# A nanobody against ribosomal protein bL25

## The starting design and how it sits

The target is an L25 domain-containing protein, bL25 of the large ribosomal subunit, and the binder is a 113-residue nanobody. Every structure and binding effect described here is computed, not measured.

Target sequence: MSTKIAAELRSDFGKGAARQARRDEKIPAVIYGQGSEPVHVLLPARETTLAIRGQAAAELILDIEGTERKVVVKDIQRDPLKQIVEHLDLLVAA

Starting nanobody: DVQLVESGGGLVQPGGSLRLSCAASESFLSKYTNAWYRQGPGEQRELVAVIFSNGDTYYADSVKGRFTISRDNAKNMVYLLMSNLRPEDTAVYYCNRPFRSPWGQGTQVTVSS

The two are predicted to dock like this:
Amino acid sequence: MSTKIAAELRSDFGKGAARQARRDEKIPAVIYGQGSEPVHVLLPARETTLAIRGQAAAELILDIEGTERKVVVKDIQRDPLKQIVEHLDLLVAA
Amino acid sequence: DVQLVESGGGLVQPGGSLRLSCAASESFLSKYTNAWYRQGPGEQRELVAVIFSNGDTYYADSVKGRFTISRDNAKNMVYLLMSNLRPEDTAVYYCNRPFRSPWGQGTQVTVSS
Repeated sequence: MSTKIAAELRSDFGKGAARQARRDEKIPAVIYGQGSEPVHVLLPARETTLAIRGQAAAELILDIEGTERKVVVKDIQRDPLKQIVEHLDLLVAA
Repeated sequence: DVQLVESGGGLVQPGGSLRLSCAASESFLSKYTNAWYRQGPGEQRELVAVIFSNGDTYYADSVKGRFTISRDNAKNMVYLLMSNLRPEDTAVYYCNRPFRSPWGQGTQVTVSS
């Protein structure tokens, strides 16, 4: 069962941008396989964390500015001390 | 937090091979996705290859079957083996984790006769 999640395009990167995303309750993610360039998004932290809990290859449907795109979670970066998801790497699904 | 340094570029004839190297300043690469990108003259930077933490790979259609991404966790290195090179592969090649790394200087690959 695929979970639908609103995704926000992002252009800010690095440690400062990641900290700001965490303060805004967002998870930075990279989508590979959508054209020649990776797509960088922010995902809502609570909904995304729940959607990927206990799933090694969770499938998500992302709403990117009104366009839906099915993706598979490939890598999850977590802070084990804070128990938060810091970053996701996603691959476009067929 | 992590500095990635590219090397191994050079001038090569069409049909030739090169192996690019990506060195990390910190020992952590086995847990994370790593990717190679390239930017040709007057072009936007484009994804070339990805290696995920579980070892799965993804390749752009333009390089599939010719390029191989790999990782040596003991040496903290990611490689891009480029075979059967074509003039259109001419670009500056970057390895990167955009979330955690700034773009480096890259390494120039020039394929010309």

Residues are numbered sequentially along each chain, not by an antibody scheme.

The nanobody lies across the target's strands. Its T33, L47, V50 and F52 gather around target Y32, with Y58 nearby against target G33 and L91. Binder T33 hydrogen-bonds to target D75 and D89, binder S53 also bonds to D75, and binder D56 pairs with target K74. CDR3 extends toward target P28, H40, E86 and H87.

Each step edits the working design, the best so far, and is judged against it.

## CDR3 and its CDR2 neighbours

Step 1 is R100E + S101R. Binder R100 forms a salt bridge with target E86, while S101 has no lasting contact. The predicted effect is positive, and both edits are kept. Neither new side chain finds a steady partner, although binder P98 now rests against target Y32. Moving the charges may change how CDR3 settles, but the contacts do not really explain the gain.

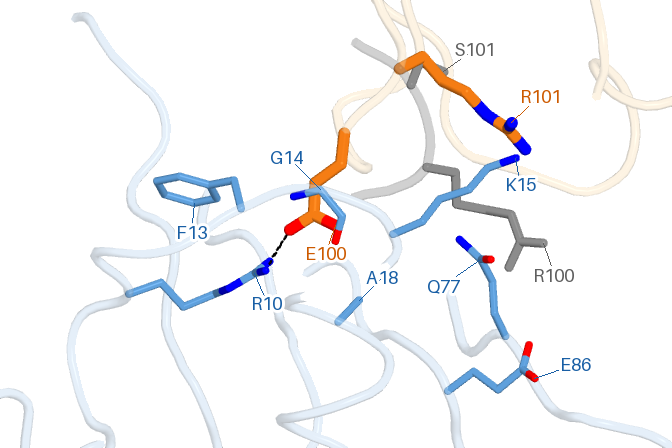
R100E + S101R near target F13, G14, K15 and E86, with old side chains in gray, new ones in orange and target residues in blue. Each close-up shows one of several predicted models, with close polar atoms joined by dashes; the text counts only contacts that most of the models share.

Step 2, F99G, removes a ring that lies against target A18, P28 and H87. Predicted affinity rises sharply, and the glycine is carried forward. The nanobody shifts, G99 makes a backbone-to-backbone hydrogen bond with target G14, and binder T33 trades its bond to target D75 for one to Q77. The ring probably held CDR3 away from the target's F13–G14 loop, which a small, flexible glycine can approach closely.

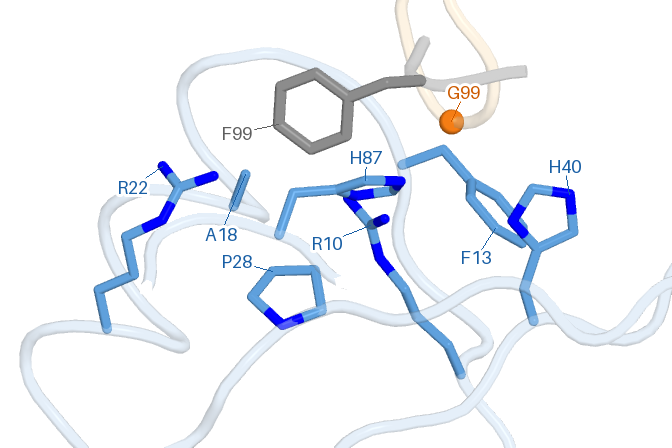
F99G among target F13, A18, P28 and H87.

Step 3 combines F52M + R101G. Binder F52 covers target Y32, K74, D75 and D89, and R101 now lies along target F13 and G14. The variant comes out far behind in the prediction. M52 reaches the same residues and G101 bonds to the F13 backbone, but the G99 bond to target G14 disappears. Losing a flat, rigid ring or losing arginine's long contact surface could each be responsible.

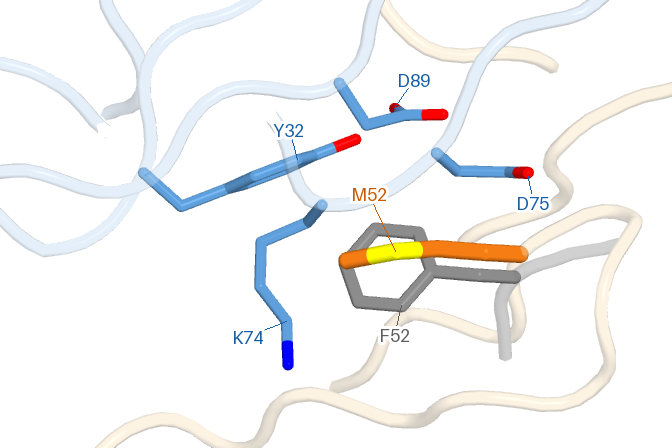
F52M beside target Y32, K74, D75 and D89.

In step 4, S53R + G99F, the serine being replaced bonds to target D75 through both side chain and backbone, and the glycine bonds to target G14. The pair is expected to hurt badly. R53 makes a salt bridge with D75 and bonds to the backbone of target I76, while F99 meets target V30 and H87 in place of G14. Restoring the ring plausibly undoes the gain of step 2, though the arginine may contribute too.

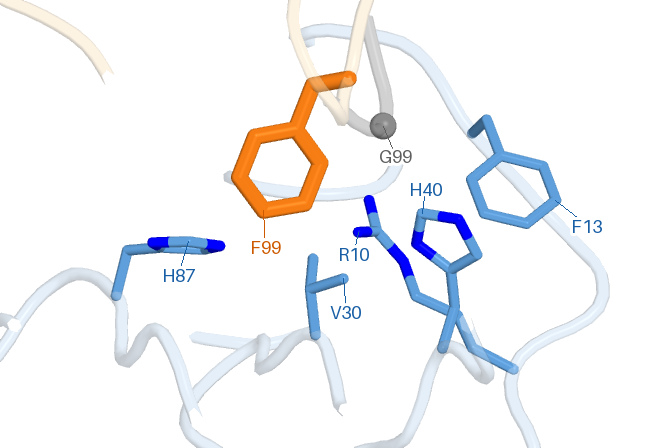
G99F near target F13, V30 and H87.

## The patch around target Y32

Step 5 tries Y58W. The binder's tyrosine sits against target Y32, G33 and L91 and hydrogen-bonds to the G33 backbone. Predicted affinity falls steeply. Tryptophan only grazes target G33, G35, S36 and L91, and the hydrogen bond is gone. The site seems to suit tyrosine's particular shape and hydroxyl, so a larger ring buys less contact.

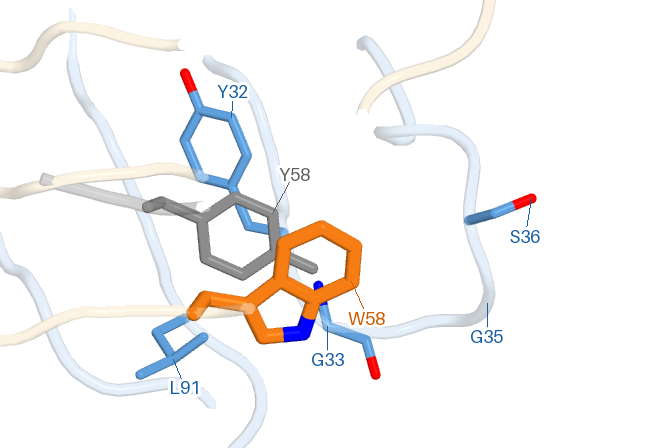
Y58W with target Y32, G33, G35, S36 and L91.

Step 6, V50W, replaces a valine that touches target Y32. The predicted effect is strongly negative. The complex cannot be placed reliably, leaving no new contacts to interpret. Most likely there is no room for an indole where the valine fits against the target's ring.

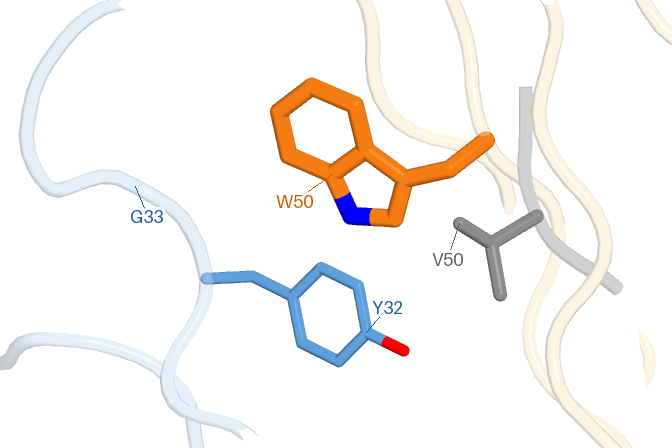
V50W next to target Y32 and G33.

## Around target K74, D75 and D89

Step 7 makes V50Y + S53R, changing both the valine against target Y32 and the serine bonded to target D75. This design finishes far behind in the prediction. Y50 still touches target Y32, but binder L47 no longer does. R53 again pairs with D75, while binder T33 loses its bond to target Q77 and its close fit against D89. Added bulk at either position may push neighbours off their partners.

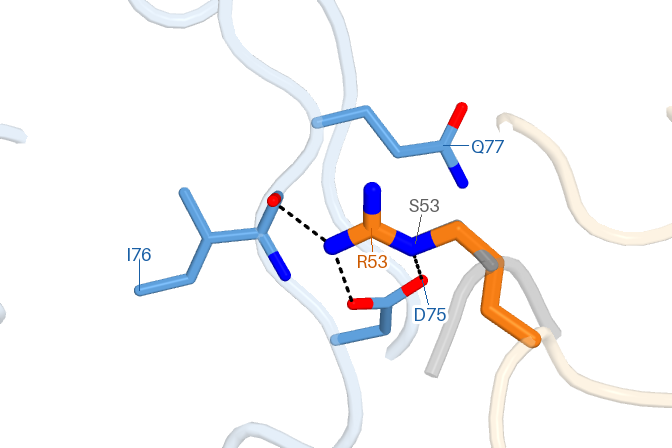
S53R, made together with V50Y, beside target D75, I76 and Q77.

Step 8 takes S53R alone, replacing the serine that bonds to target D75. Predicted affinity drops a long way. The salt bridge to D75 and the bond to the I76 backbone both form, yet binder T33 again lets go of target Q77, and binder L47 loses a backbone bond to target E37. A complementary charge apparently cannot make up for disturbing serine's close fit. Since this edit suffices for a large predicted loss, steps 4 and 7 say little about the edits that accompanied it.

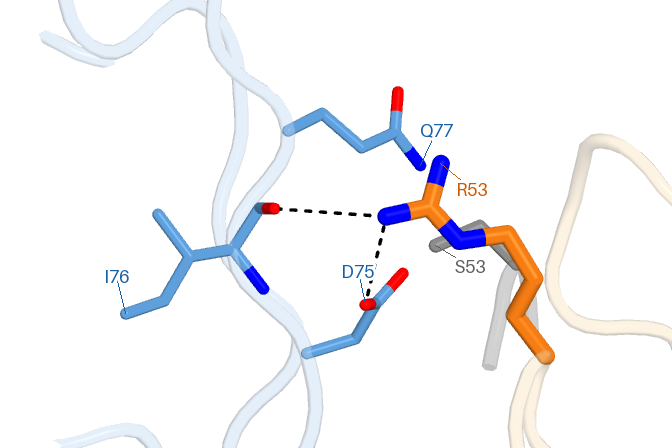
S53R on its own, with target D75, I76 and Q77.

Step 9 pairs S53N + Y58L, at the serine on target D75 and the tyrosine on target Y32, G33 and L91. The predicted effect is negative and large. N53 keeps only the backbone bond to D75, and L58 merely brushes the tyrosine's former partners. Each edit removes a hydroxyl and its hydrogen bond, so both are plausible causes.

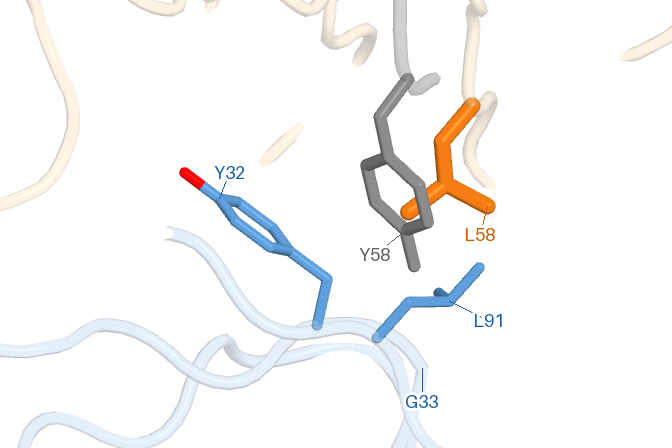
Y58L facing target Y32, G33 and L91.

Step 10 is T33A + D56I. Binder T33 hydrogen-bonds to target Q77 and D89, and D56 makes a salt bridge with target K74. Together the edits are expected to hurt a great deal. A33 is left with a faint contact to D89, and I56 with a faint one to K74. A new salt bridge between binder K31 and target E86 does not compensate. Nonpolar side chains probably leave these polar target groups poorly satisfied, though the two effects cannot be separated.

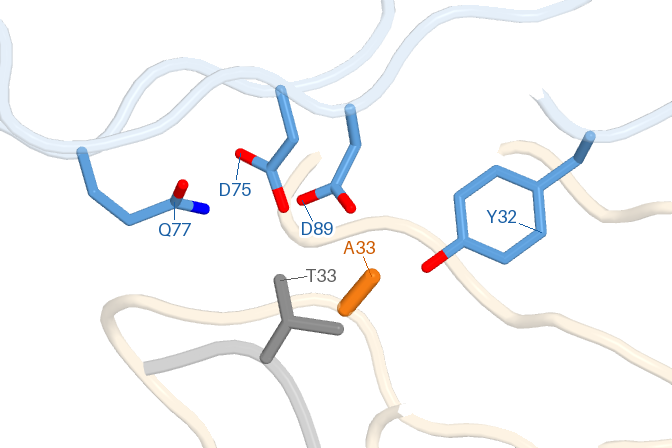
T33A among target Y32, D75, Q77 and D89.

Step 11, F52S + G99A, changes the ring spanning target Y32, K74, D75 and D89, along with the glycine bonded to target G14. Predicted affinity falls heavily. S52 reaches only D75. A99 touches target H87 and bonds through its backbone to target R10, while the backbone bond to G14 passes to binder E100. The lost aromatic surface is the more obvious suspect, but even a methyl at 99 may reposition CDR3.

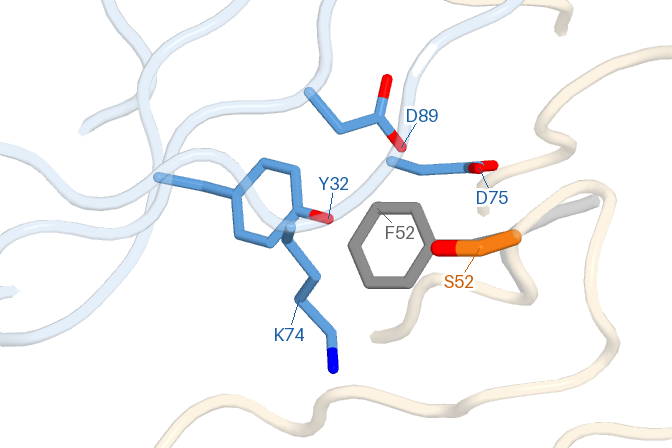
F52S with target Y32, K74, D75 and D89.

Step 12 makes L29V + D56Q. Binder L29 has no stable contact with the target, and D56 is salt-bridged to target K74. The variant comes out ahead in the prediction and becomes the working design. V29 also makes no steady contact, whereas Q56 lies against K74 and hydrogen-bonds to it, and binder N54 settles against target D75. A neutral amide may serve the lysine without bringing another negative charge near target D75 and D89. An indirect effect of V29 on CDR1 is also possible.

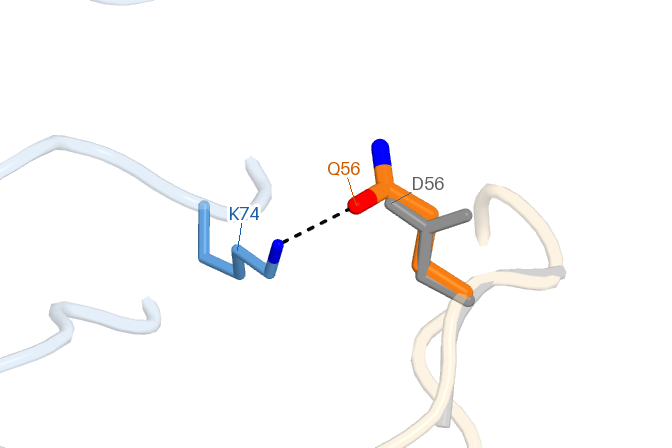
D56Q beside target K74.

Step 13 is S53D, again at the serine bonded to target D75. It is expected to hurt severely. No dependable binding arrangement emerges. The likely trouble is that a carboxylate now faces another carboxylate, replacing a hydrogen-bond donor with a repelling charge.

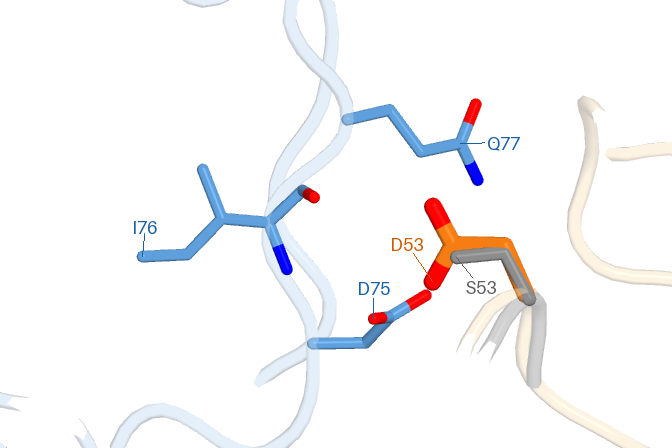
S53D laid onto the working design's pose, near target D75, I76 and Q77.

Step 14 combines S53D + R101K, altering that same serine and the arginine lying along target F13 and G14. Predicted affinity is again far lower, and the position of the nanobody remains uncertain. The aspartate does this much on its own, so we learn only that lysine at 101 does not rescue it.

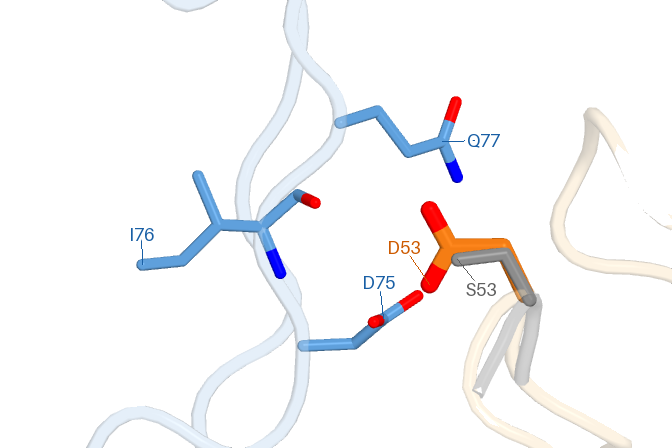
S53D, from the variant with R101K, overlaid on the working design's pose beside target D75, I76 and Q77.

Step 15, S53Y, swaps the small side chain bonded to target D75 for a ring with its own hydroxyl. It comes out well behind in the prediction, by a large margin. Y53 keeps the backbone bond to D75 and leans on target Q77, but the side-chain bond is lost, and binder R101 slips off target G14. Taken with arginine, asparagine and aspartate, this suggests the site needs a hydrogen-bond donor held very close to the backbone.

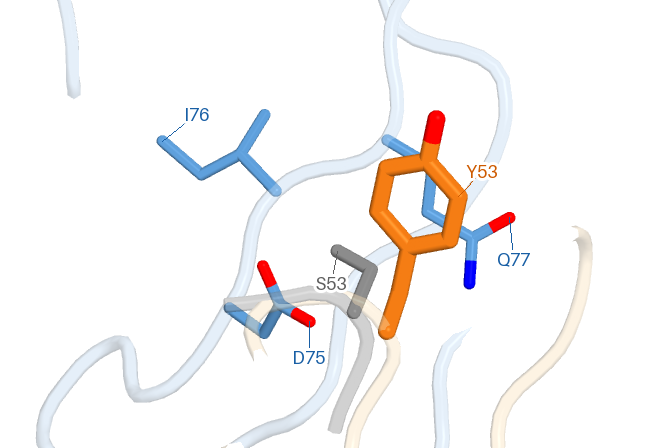
S53Y with target D75, I76 and Q77.

## The edges of the interface

Step 16 is Y58S, replacing the tyrosine that contacts target Y32, G33 and L91 and bonds to the G33 backbone. The predicted effect is strongly negative, and no trustworthy placement of the binder results. Serine has a hydroxyl but presumably lacks the reach and surface to use it here. Like tryptophan and leucine, it supplies only part of what tyrosine offers.

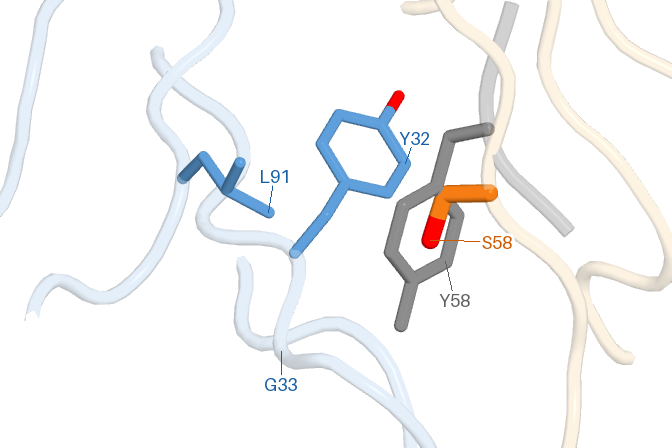
Y58S near target Y32, G33 and L91.

Step 17 makes Q56E + E100Q. Binder Q56 hydrogen-bonds to target K74, while E100 by now touches target G14 and bonds to the K15 backbone. Predicted affinity falls, though less than in the other losing steps. E56 forms a salt bridge with K74, but Q100 has no steady partner, and binder G99 and R101 both lose hold of target G14. The glutamate at 100 may help anchor CDR3, and an acid at 56 may again be less suitable than an amide. This pair cannot distinguish the two.

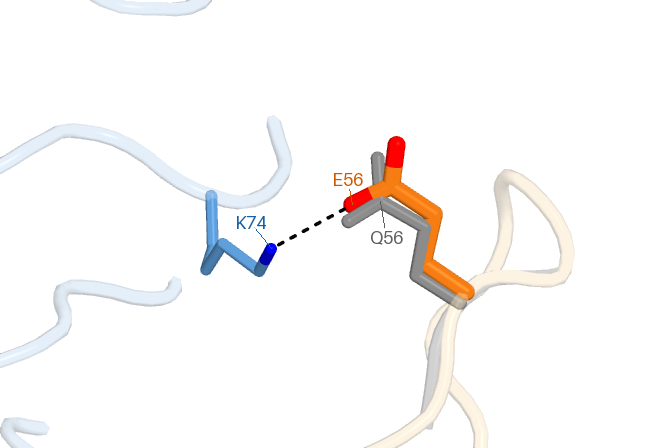
Q56E beside target K74.

## The resulting complex

The best design overall comes from step 12 and carries L29V + D56Q + F99G + R100E + S101R. Its predicted affinity is far above that of the start, and its interface is modelled with confidence.

Final nanobody: DVQLVESGGGLVQPGGSLRLSCAASESFVSKYTNAWYRQGPGEQRELVAVIFSNGQTYYADSVKGRFTISRDNAKNMVYLLMSNLRPEDTAVYYCNRPGERPWGQGTQVTVSS

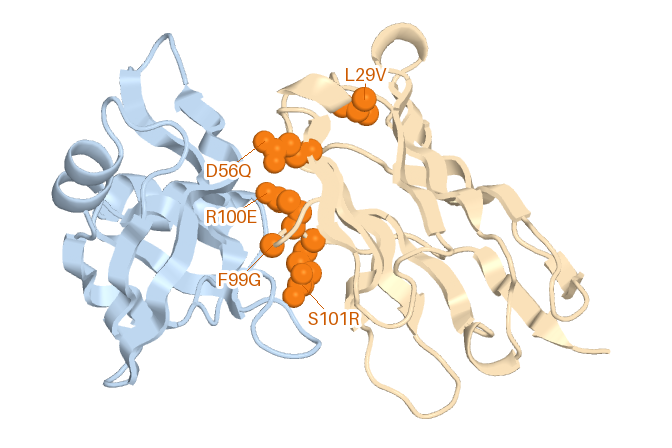
The whole final complex, with the target in pale blue, the binder in pale orange and side chains that differ from the start as orange spheres.

## What this target wants from a binder

Around target Y32, the predictions favor closely fitted hydrophobic side chains: binder L47, a compact V50, an aromatic F52, and Y58 with its hydroxyl reaching the target G33 backbone. Along target K74, D75, Q77 and D89, they favor neutral hydrogen-bonding residues, namely binder T33, S53, N54 and Q56. In CDR3 they favor glycine at 99, with E100 and R101 lying along target F13 to K15.

The evidence is firmest for S53, Y58, V50 and G99, each tested by a single edit. The preferences at binder positions 33, 52, 56, 100 and 101 rest on paired edits, and L47 and N54 on contacts alone.

The predictions argue against bulk at 50 or 99, a larger or acidic residue at 53, and replacing the tyrosine at 58. They also caution against chasing salt bridges. Both steps that give one up while keeping a polar side chain come out ahead in the prediction, while an arginine that gains one with target D75 comes out far behind.